# A minibinder against a bacterial plasmid stabilization protein

The target was a bacterial plasmid stabilization protein: MKFRIEKSFARDVDKIYDKRVLKKLRTIISMFEKVETIYEIPHVKKMEGYNTYYRIKISDYRLGIEMISTKEAILVRFLHRKDIYKYFPRKKQK

The starting design was a 70-residue helical minibinder: QSYEEIYERAKNSPSKLRRAARAYAEEAERTMDVEVLLRKIDFAIYYLELRRRLEEGEGGEEEEEEEEEQ

Backbone model:
């Protein structure tokens, strides 16, 4: 499927110092290139109260995703499980 | 491609054209090249693996996982 990276996601990733988390994240990103729907990615859930926001569980971290169509995703945030629901979905960053 | 679509929709309205161009530029400002991100991740993994080996002195052994208790 088609996907894009927001700079906020890249900044979140820059703060990760756990090799195993980074390896798992790398694998999940590679899956986005291959899958046809977001539901083919393990541990994905739609966020309660939203139509277009999803998260993927990676160890203690969560990958926050916005689906802008059925075939295109934006990777928005990568935060610890205790933080993701406070700051995502982040609509008014600028 | 995307630029042509914006122009075709807005070519008869200067305000629509300006608004469409701003939306396009805002999208470009928000996103990063996937290839650049992947290289950053790969470098981070390499650096963390190197640092761990130096700290533990395990230069010649294959690294699986920590074999210690909590």
């Amino acid at each position: 499927m088609k996907f894009r990276i927001e700079k906020s996601f890249a900044r979140d990733v820059d703060k990760i110092y756990d090799k195993r988390v980074l390896k798992k994240l790398r694998t999940i990103i590679s899956m986005f290139e291959k899958v046809e729907t977001i539901y083919e990615i393990p541990h994905v859930k739609k966020m309660e109260g939203y139509n277009t926001y999803y998260r993927i569980k990676i160890s203690d971290y969560r990958l926050g995703i916005e689906m802008i169509s059925t075939k295109e995703a934006i990777l928005v945030r990568f935060l610890h499980r205790k933080d993701i629901y406070k700051y995502f979905p982040r609509k008014k960053q600028k | 491609q995307s630029y042509e679509e914006i122009y075709e929709r807005a070519k008869n309205s200067p305000s629509k054209l300006r608004r469409a161009a701003r939306a396009y530029a805002e999208e470009a400002e928000r996103t990063m090249d996937v290839e650049v991100l992947l290289r950053k991740i790969d470098f981070a993994i390499y650096y963390l693996e190197l640092r761990r080996r130096l700290e533990e002195g395990e230069g010649g052994e294959e690294e699986e996982e920590e074999e210690e208790e909590q």

The site combined a target strand, bearing Phe3 and Ile5, with helices that contributed the nonpolar Phe9, Ala10, Val13, Leu22, Leu25 and Ile29. Its charged residues included Arg11, Asp14, Lys19, Lys23 and Arg26. The binder approached it with its third helix, the end of its second helix and the loop between them.

Every structure and every effect on binding described here was predicted by computation rather than measured. Each mutant was made from the best design so far and compared with it.

## E62A

Replacing Glu62, in the binder's fourth helix, with alanine was predicted to be harmless. Neither side chain kept a lasting contact with the target, so the lost charge apparently had no partner to miss. The change brought no gain and was not kept.

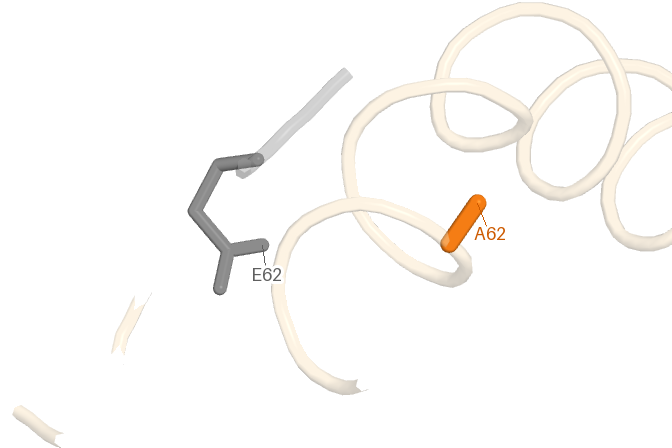
E62A, with the old binder laid onto the new pose, shows the old side chain in gray and the new in orange, while target residues, blue in the close-ups, are too distant to appear. These views use one predicted model apiece and draw its polar contacts as dashes; the description keeps to bonds found in a majority of the models.

## V34A

Shortening Val34 to alanine, at the start of the binder's third helix, was predicted to be tolerated. Valine had rested against the target's Phe3, but the mutant could not be placed reliably on the target. It therefore remained doubtful whether that contact was dispensable, and valine stayed.

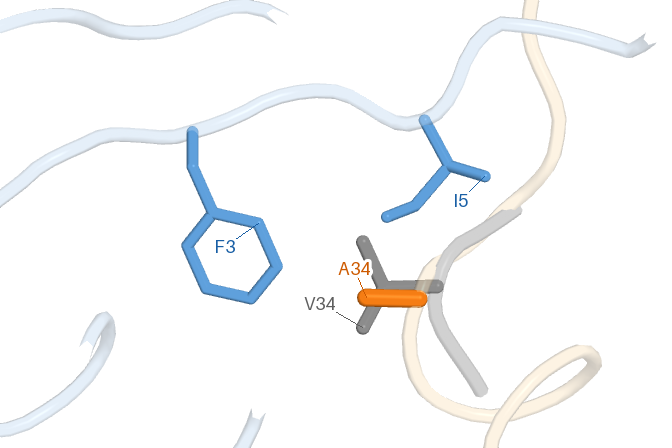
V34A is shown with the target's Phe3 and Ile5.

## L37A

The change L37A, in the third helix, was predicted to be harmful. Leucine had covered the target's Ile5, Phe9 and Ala10, and with alanine no dependable arrangement of the complex emerged. A methyl group was probably too small to span this nonpolar patch between strand and helix. The starting design stood.

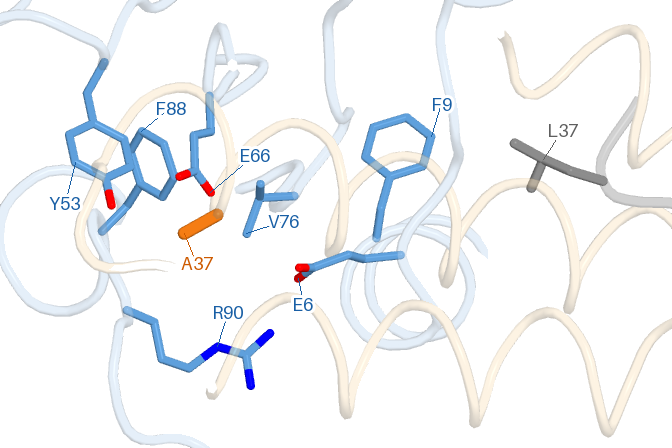
L37A is shown with the mutant laid onto the earlier design's pose, with target residues including Glu6, Phe9, Tyr53 and Phe88.

## M32G

Glycine in place of Met32, in the loop between the binder's second and third helices, was predicted to be highly advantageous. Methionine had lain against the target's Ile5 and Ala10, with a hydrogen bond from its backbone to that of Ile5. Glycine only grazed the target's Phe3, and the binder shifted. Its Glu29 reached the target's Ile5, its Val34 met Glu33 and its Leu37 gained Phe3, while its Ile41 left Val13.

Giving up contacts did not in itself explain the gain. Glycine lacks a side chain and allows unusual backbone angles, so it may have let the helices settle more favorably. This mutant became the best design so far.

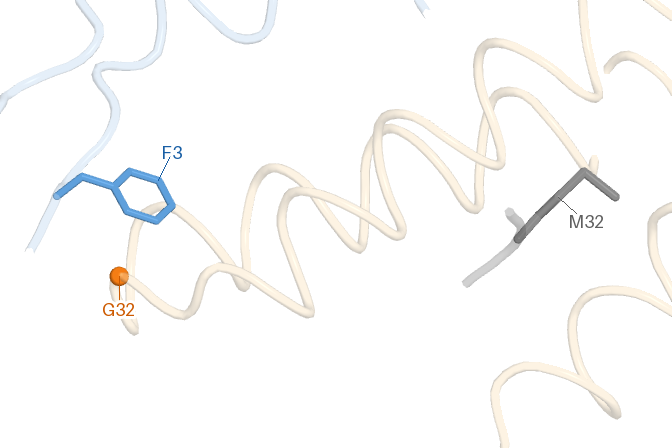
M32G is shown beside the target's Phe3, with the old binder laid onto the new pose.

## L37A in the Gly32 design

Made again with Gly32 in place, L37A was predicted to be severely damaging. The binder's Leu37 had by now been nestled among the target's Phe3, Ile5, Phe9 and Ile29, and alanine once more left the binder without a credible placement. A penalty in both backgrounds suggested that this leucine was a hydrophobic anchor, and it was retained.

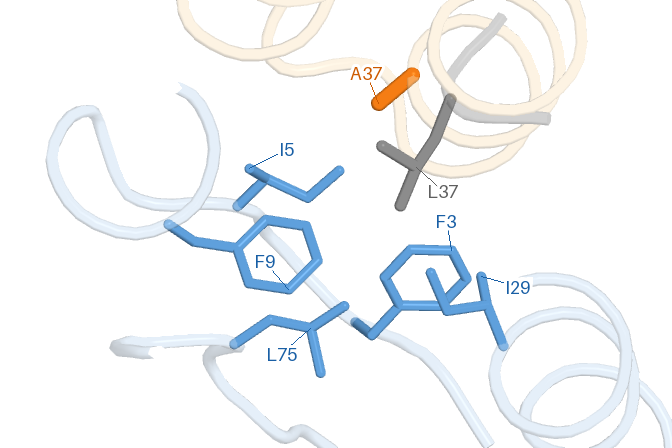
L37A is shown with the target's Phe3, Ile5, Phe9, Ile29 and Leu75.

## I41T

One turn along the third helix, I41T was predicted to be very harmful. Isoleucine had pressed against the target's Leu22, Leu25 and Arg26, whereas threonine reached only Leu22. Elsewhere, the binder's Glu29 traded the target's Ile5 for a salt bridge with Arg11. Threonine is branched like isoleucine but shorter and polar, so it probably underfilled a greasy surface that offered little to a hydroxyl group. The change was dropped.

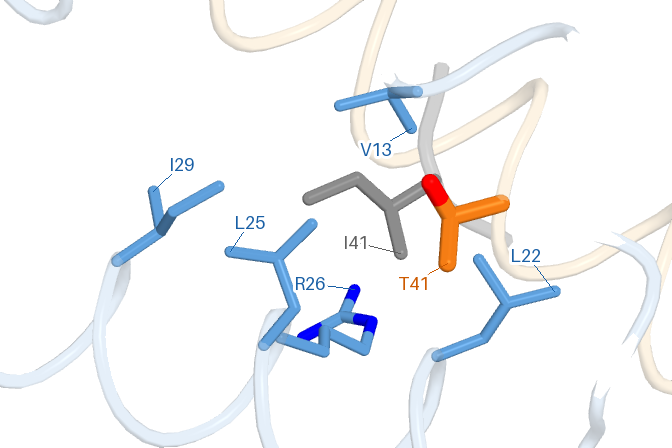
I41T is shown with the target's Val13, Leu22, Leu25, Arg26 and Ile29.

## K40Y

Tyrosine was predicted to be tolerated in place of Lys40, in the binder's third helix. Lysine had touched the target's Val13 and formed a salt bridge with Asp14. Tyrosine lay against Ala10 and Val13 and hydrogen-bonded to Asp14 and the Ala10 backbone. Losses nearby may have offset these interactions, since the binder's Leu37, Ile41 and Leu48 parted from the target's Phe9, Leu25 and Asp18, respectively. Lysine was kept.

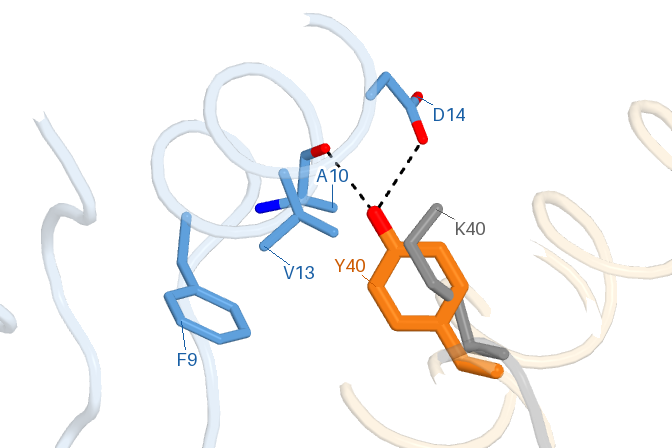
K40Y is shown with the target's Phe9, Ala10, Val13 and Asp14.

## L38W

Enlarging Leu38 to tryptophan, in the binder's third helix, was predicted to be strongly damaging. Leucine had contacted the target's Arg26 and Ile29, and tryptophan added Ser30 and Glu33. Other contacts were rearranged, however: the binder's Val34 lost the target's Glu33, its Leu37 lost Phe3, and its Glu29 moved from Ile5 to Arg11. The bulky ring may have gained its own contacts at the expense of the overall fit. It was not carried forward.

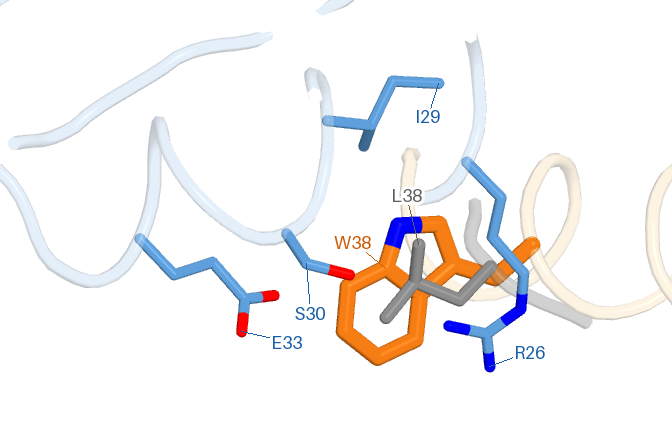
L38W is shown with the target's Arg26, Ile29, Ser30 and Glu33.

## D33F

The loop change D33F was predicted to be very harmful. The binder's Asp33 had only brushed the target's Phe3, and phenylalanine found no stable partner, so direct contacts did not account for the penalty. Aspartate just ahead of a helix often caps it, and losing such a cap or exposing an aromatic ring might have disturbed the loop. Aspartate remained.

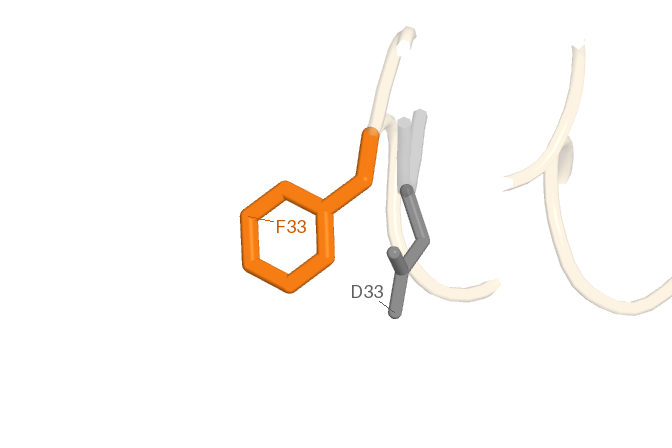
D33F is shown with the old binder laid onto the new pose and no target residue near enough to draw.

## A44P

Proline at position 44 of the binder was predicted to be severely damaging. The original alanine had made only glancing contact with the target's Leu22, and the mutant yielded no trustworthy model of the complex. Proline lacks the amide hydrogen needed within a helix, so it probably distorted the third helix, which carried much of the interface. The change was discarded.

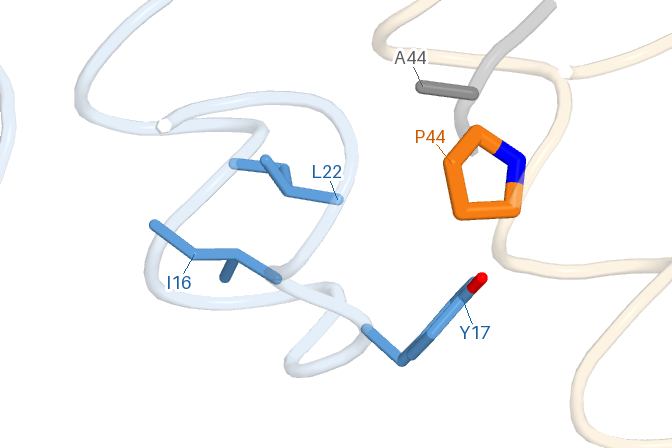
A44P is shown with the target's Ile16, Tyr17 and Leu22.

## E29R

Reversing a charge in the second helix with E29R was predicted to be helpful. Glutamate had lain against the target's Ile5 and Lys7. Arginine instead ran along the target's Ala10 and Arg11 and formed a salt bridge with Asp14, an arrangement that plausibly suited its length and positive tip.

The third helix adjusted too. The binder's Val34 exchanged the target's Glu33 for Ile5, and its Leu37 exchanged Phe3 and Ile29 for Ala10 and Val13. Several harmful mutants had also lost those contacts with Glu33 and Phe3, so such losses alone were unlikely to explain their outcomes. With Arg29 added to Gly32, this became the best design so far.

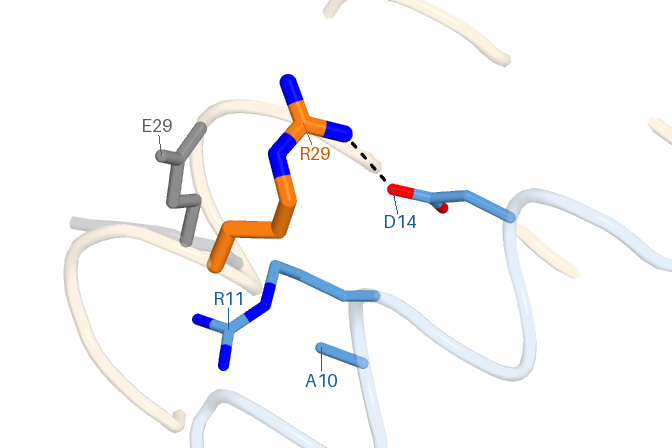
E29R is shown with the target's Ala10, Arg11 and Asp14, with the old binder laid onto the new pose.

## D33L

Leucine in place of the binder's loop residue Asp33 was predicted to be harmless. Both side chains merely skimmed the target's Ile5. Since leucine cannot cap a helix as aspartate can, the earlier penalty for phenylalanine more likely reflected its ring, or the different background, than a strict need for aspartate. The change was not adopted.

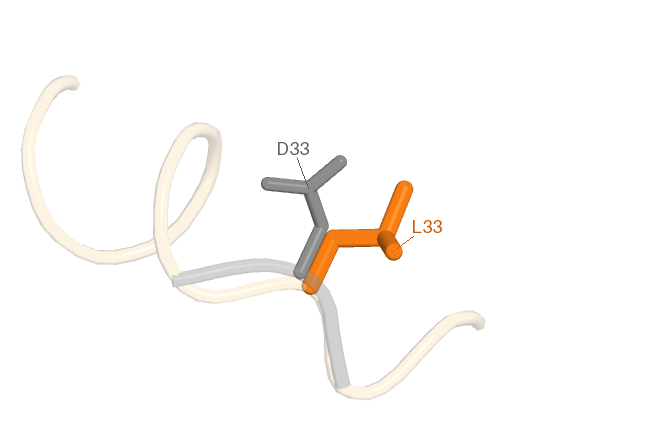
D33L is shown with no target residue close enough to appear.

## E49S

Farther along the third helix, E49S was predicted to be tolerated. Glutamate had leaned on the target's Lys19 and paired with Lys23, while serine scarcely reached Lys19. The salt bridge apparently added little, as is common where water competes for charged groups. The best design so far was unchanged.

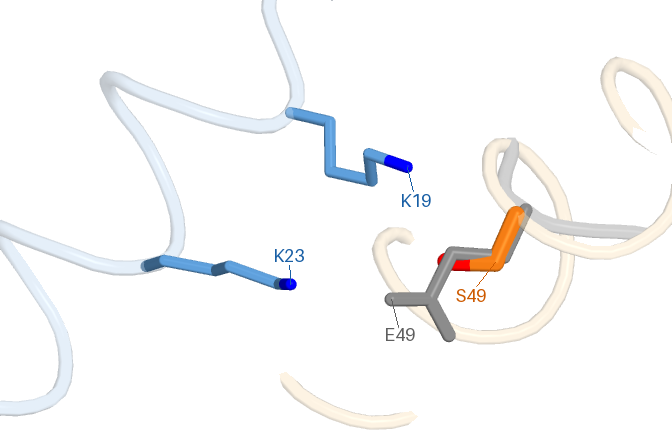
E49S is shown with the target's Lys19 and Lys23.

## R30M

Exchanging Arg30 for methionine, in the binder's second helix, was predicted to be neutral. Arginine had hardly met the target's Lys7, whereas the mutant made a backbone hydrogen bond to it. Such a bond does not require a methionine side chain, and it brought no evident advantage. Arginine stayed.

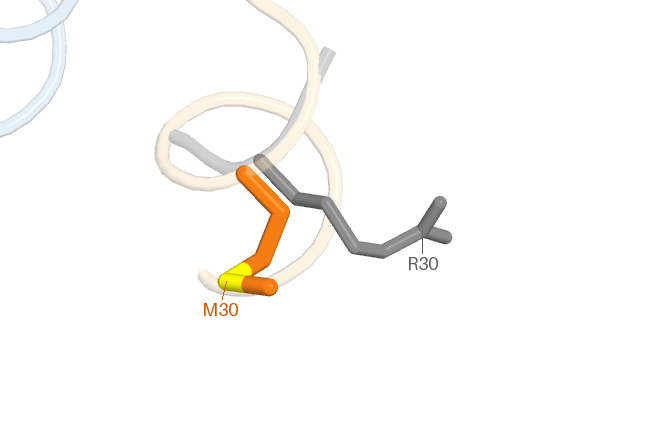
R30M is shown without target residues, none being near enough to draw.

## A28L

The change A28L, in the second helix, was predicted to be damaging. Alanine had made marginal contact with the target's Ala10, while leucine settled against both Ile5 and Ala10. At the same time, the binder's Arg29 lost its packing against the target's Ala10 and Arg11, and its Leu37 traded Ala10 for Ile29. The larger side chain seemed to compete for a surface that its neighbors already used well, and it was not kept.

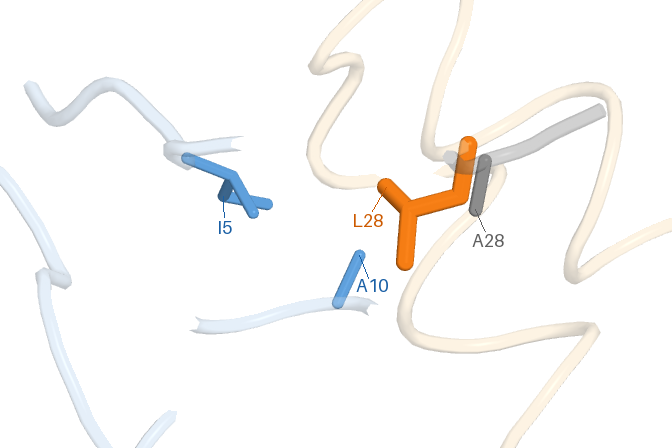
A28L is shown with the target's Ile5 and Ala10.

## R29N

Asparagine in place of the binder's Arg29 was predicted to be very harmful. The salt bridge to the target's Asp14 and the packing against Ala10 and Arg11 disappeared. Asparagine sat against the target's Ile5 and Lys7, much as glutamate had, and hydrogen-bonded to the Lys7 backbone. The binder's Val34 also lost the target's Ile5, and its Leu37 lost Ala10 and Val13. This suggested that arginine had offered more than the removal of a negative charge, perhaps through its reach and positive tip. It was retained.

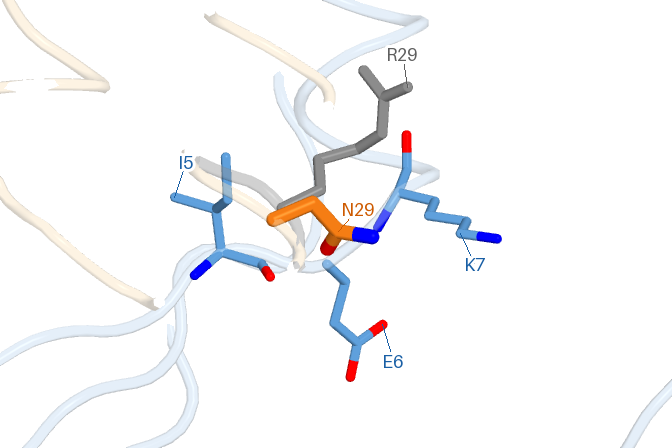
R29N is shown with the target's Ile5, Glu6 and Lys7, with the old binder laid onto the new pose.

## K40H

In the third helix, K40H was predicted to be harmless. Lysine had hydrogen-bonded to the backbone of the target's Val13 and formed a salt bridge with Asp14. Histidine touched both only lightly, while the binder's Ala25 came against the target's Asp14. Together with the tyrosine mutant, this implied that a salt bridge from position 40 was not essential. Without a gain, the change was set aside.

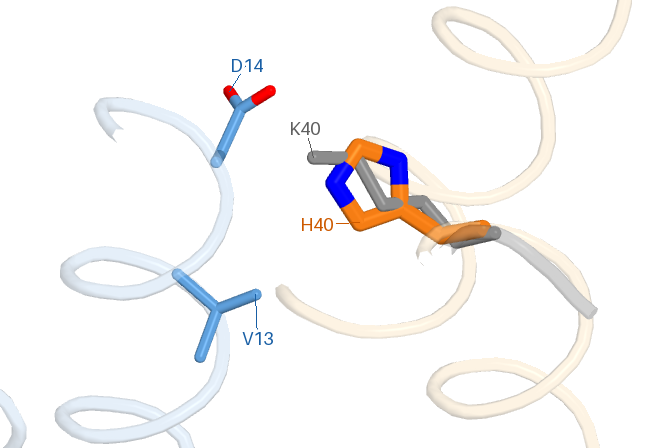
K40H is shown with the target's Val13 and Asp14.

## A25E

Replacing Ala25 with glutamate, in the binder's second helix, was predicted to be tolerated. Alanine had just reached the target's Asp14, whereas glutamate rested on Ala10 and brought a like charge close to Asp14. The binder's Arg29 left the target's Ala10, Arg11 and Asp14 for Ile5 and Lys7. The contacts did not explain why this carried no clear cost, and the result cautioned against crediting arginine's benefit to its salt bridge alone. Alanine was kept.

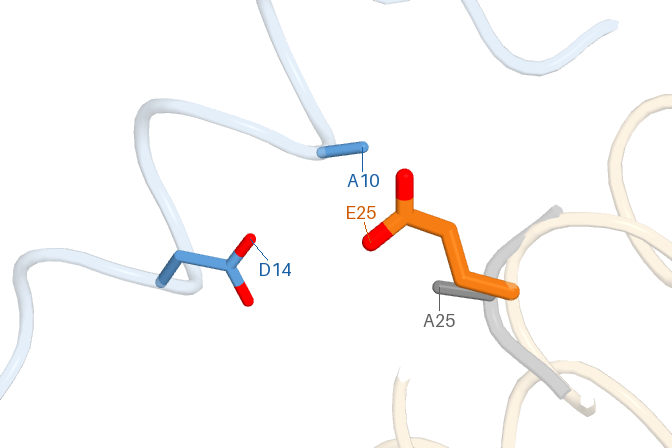
A25E is shown with the target's Ala10 and Asp14, with the old binder laid onto the new pose.

## The design with M32G and E29R

The best design overall carried M32G and E29R, which together were predicted to be highly advantageous relative to the start, and its interface was modelled with confidence.

Its sequence was: QSYEEIYERAKNSPSKLRRAARAYAEEARRTGDVEVLLRKIDFAIYYLELRRRLEEGEGGEEEEEEEEEQ

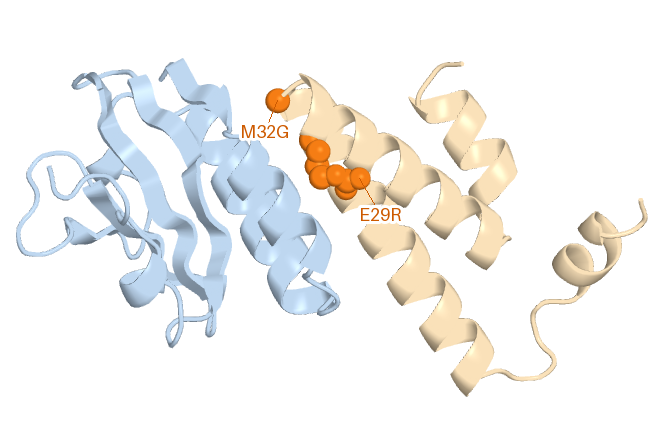
The whole final complex is shown with the target in pale blue, the binder in pale orange and the side chains that differ from the start as orange spheres.

## What the target wanted from a binder

The predictions favored an unbroken helix presenting aliphatic side chains. The clearest anchors were the binder's Leu37, against the target's Ile5, Phe9, Ala10 and Val13, and its Ile41, against Val13, Leu22, Leu25 and Arg26. The binder's Val34, Leu38, Ile45 and Leu48 extended that face, and its Asp42 paired with the target's Arg26, although positions 42, 45 and 48 were never varied.

Ahead of this helix, the predictions favored glycine over methionine at binder position 32, and the long, positive arginine over glutamate or asparagine at position 29, within reach of the target's Asp14. The salt bridges from the binder's Lys40 and Glu49 each appeared dispensable.

On the binder, the predictions argued against a small residue at position 37, a shorter polar one at 41, proline at 44, added bulk at 28 or 38, and phenylalanine at 33. They favored side chains that let the whole binder sit well over those that merely added contacts of their own.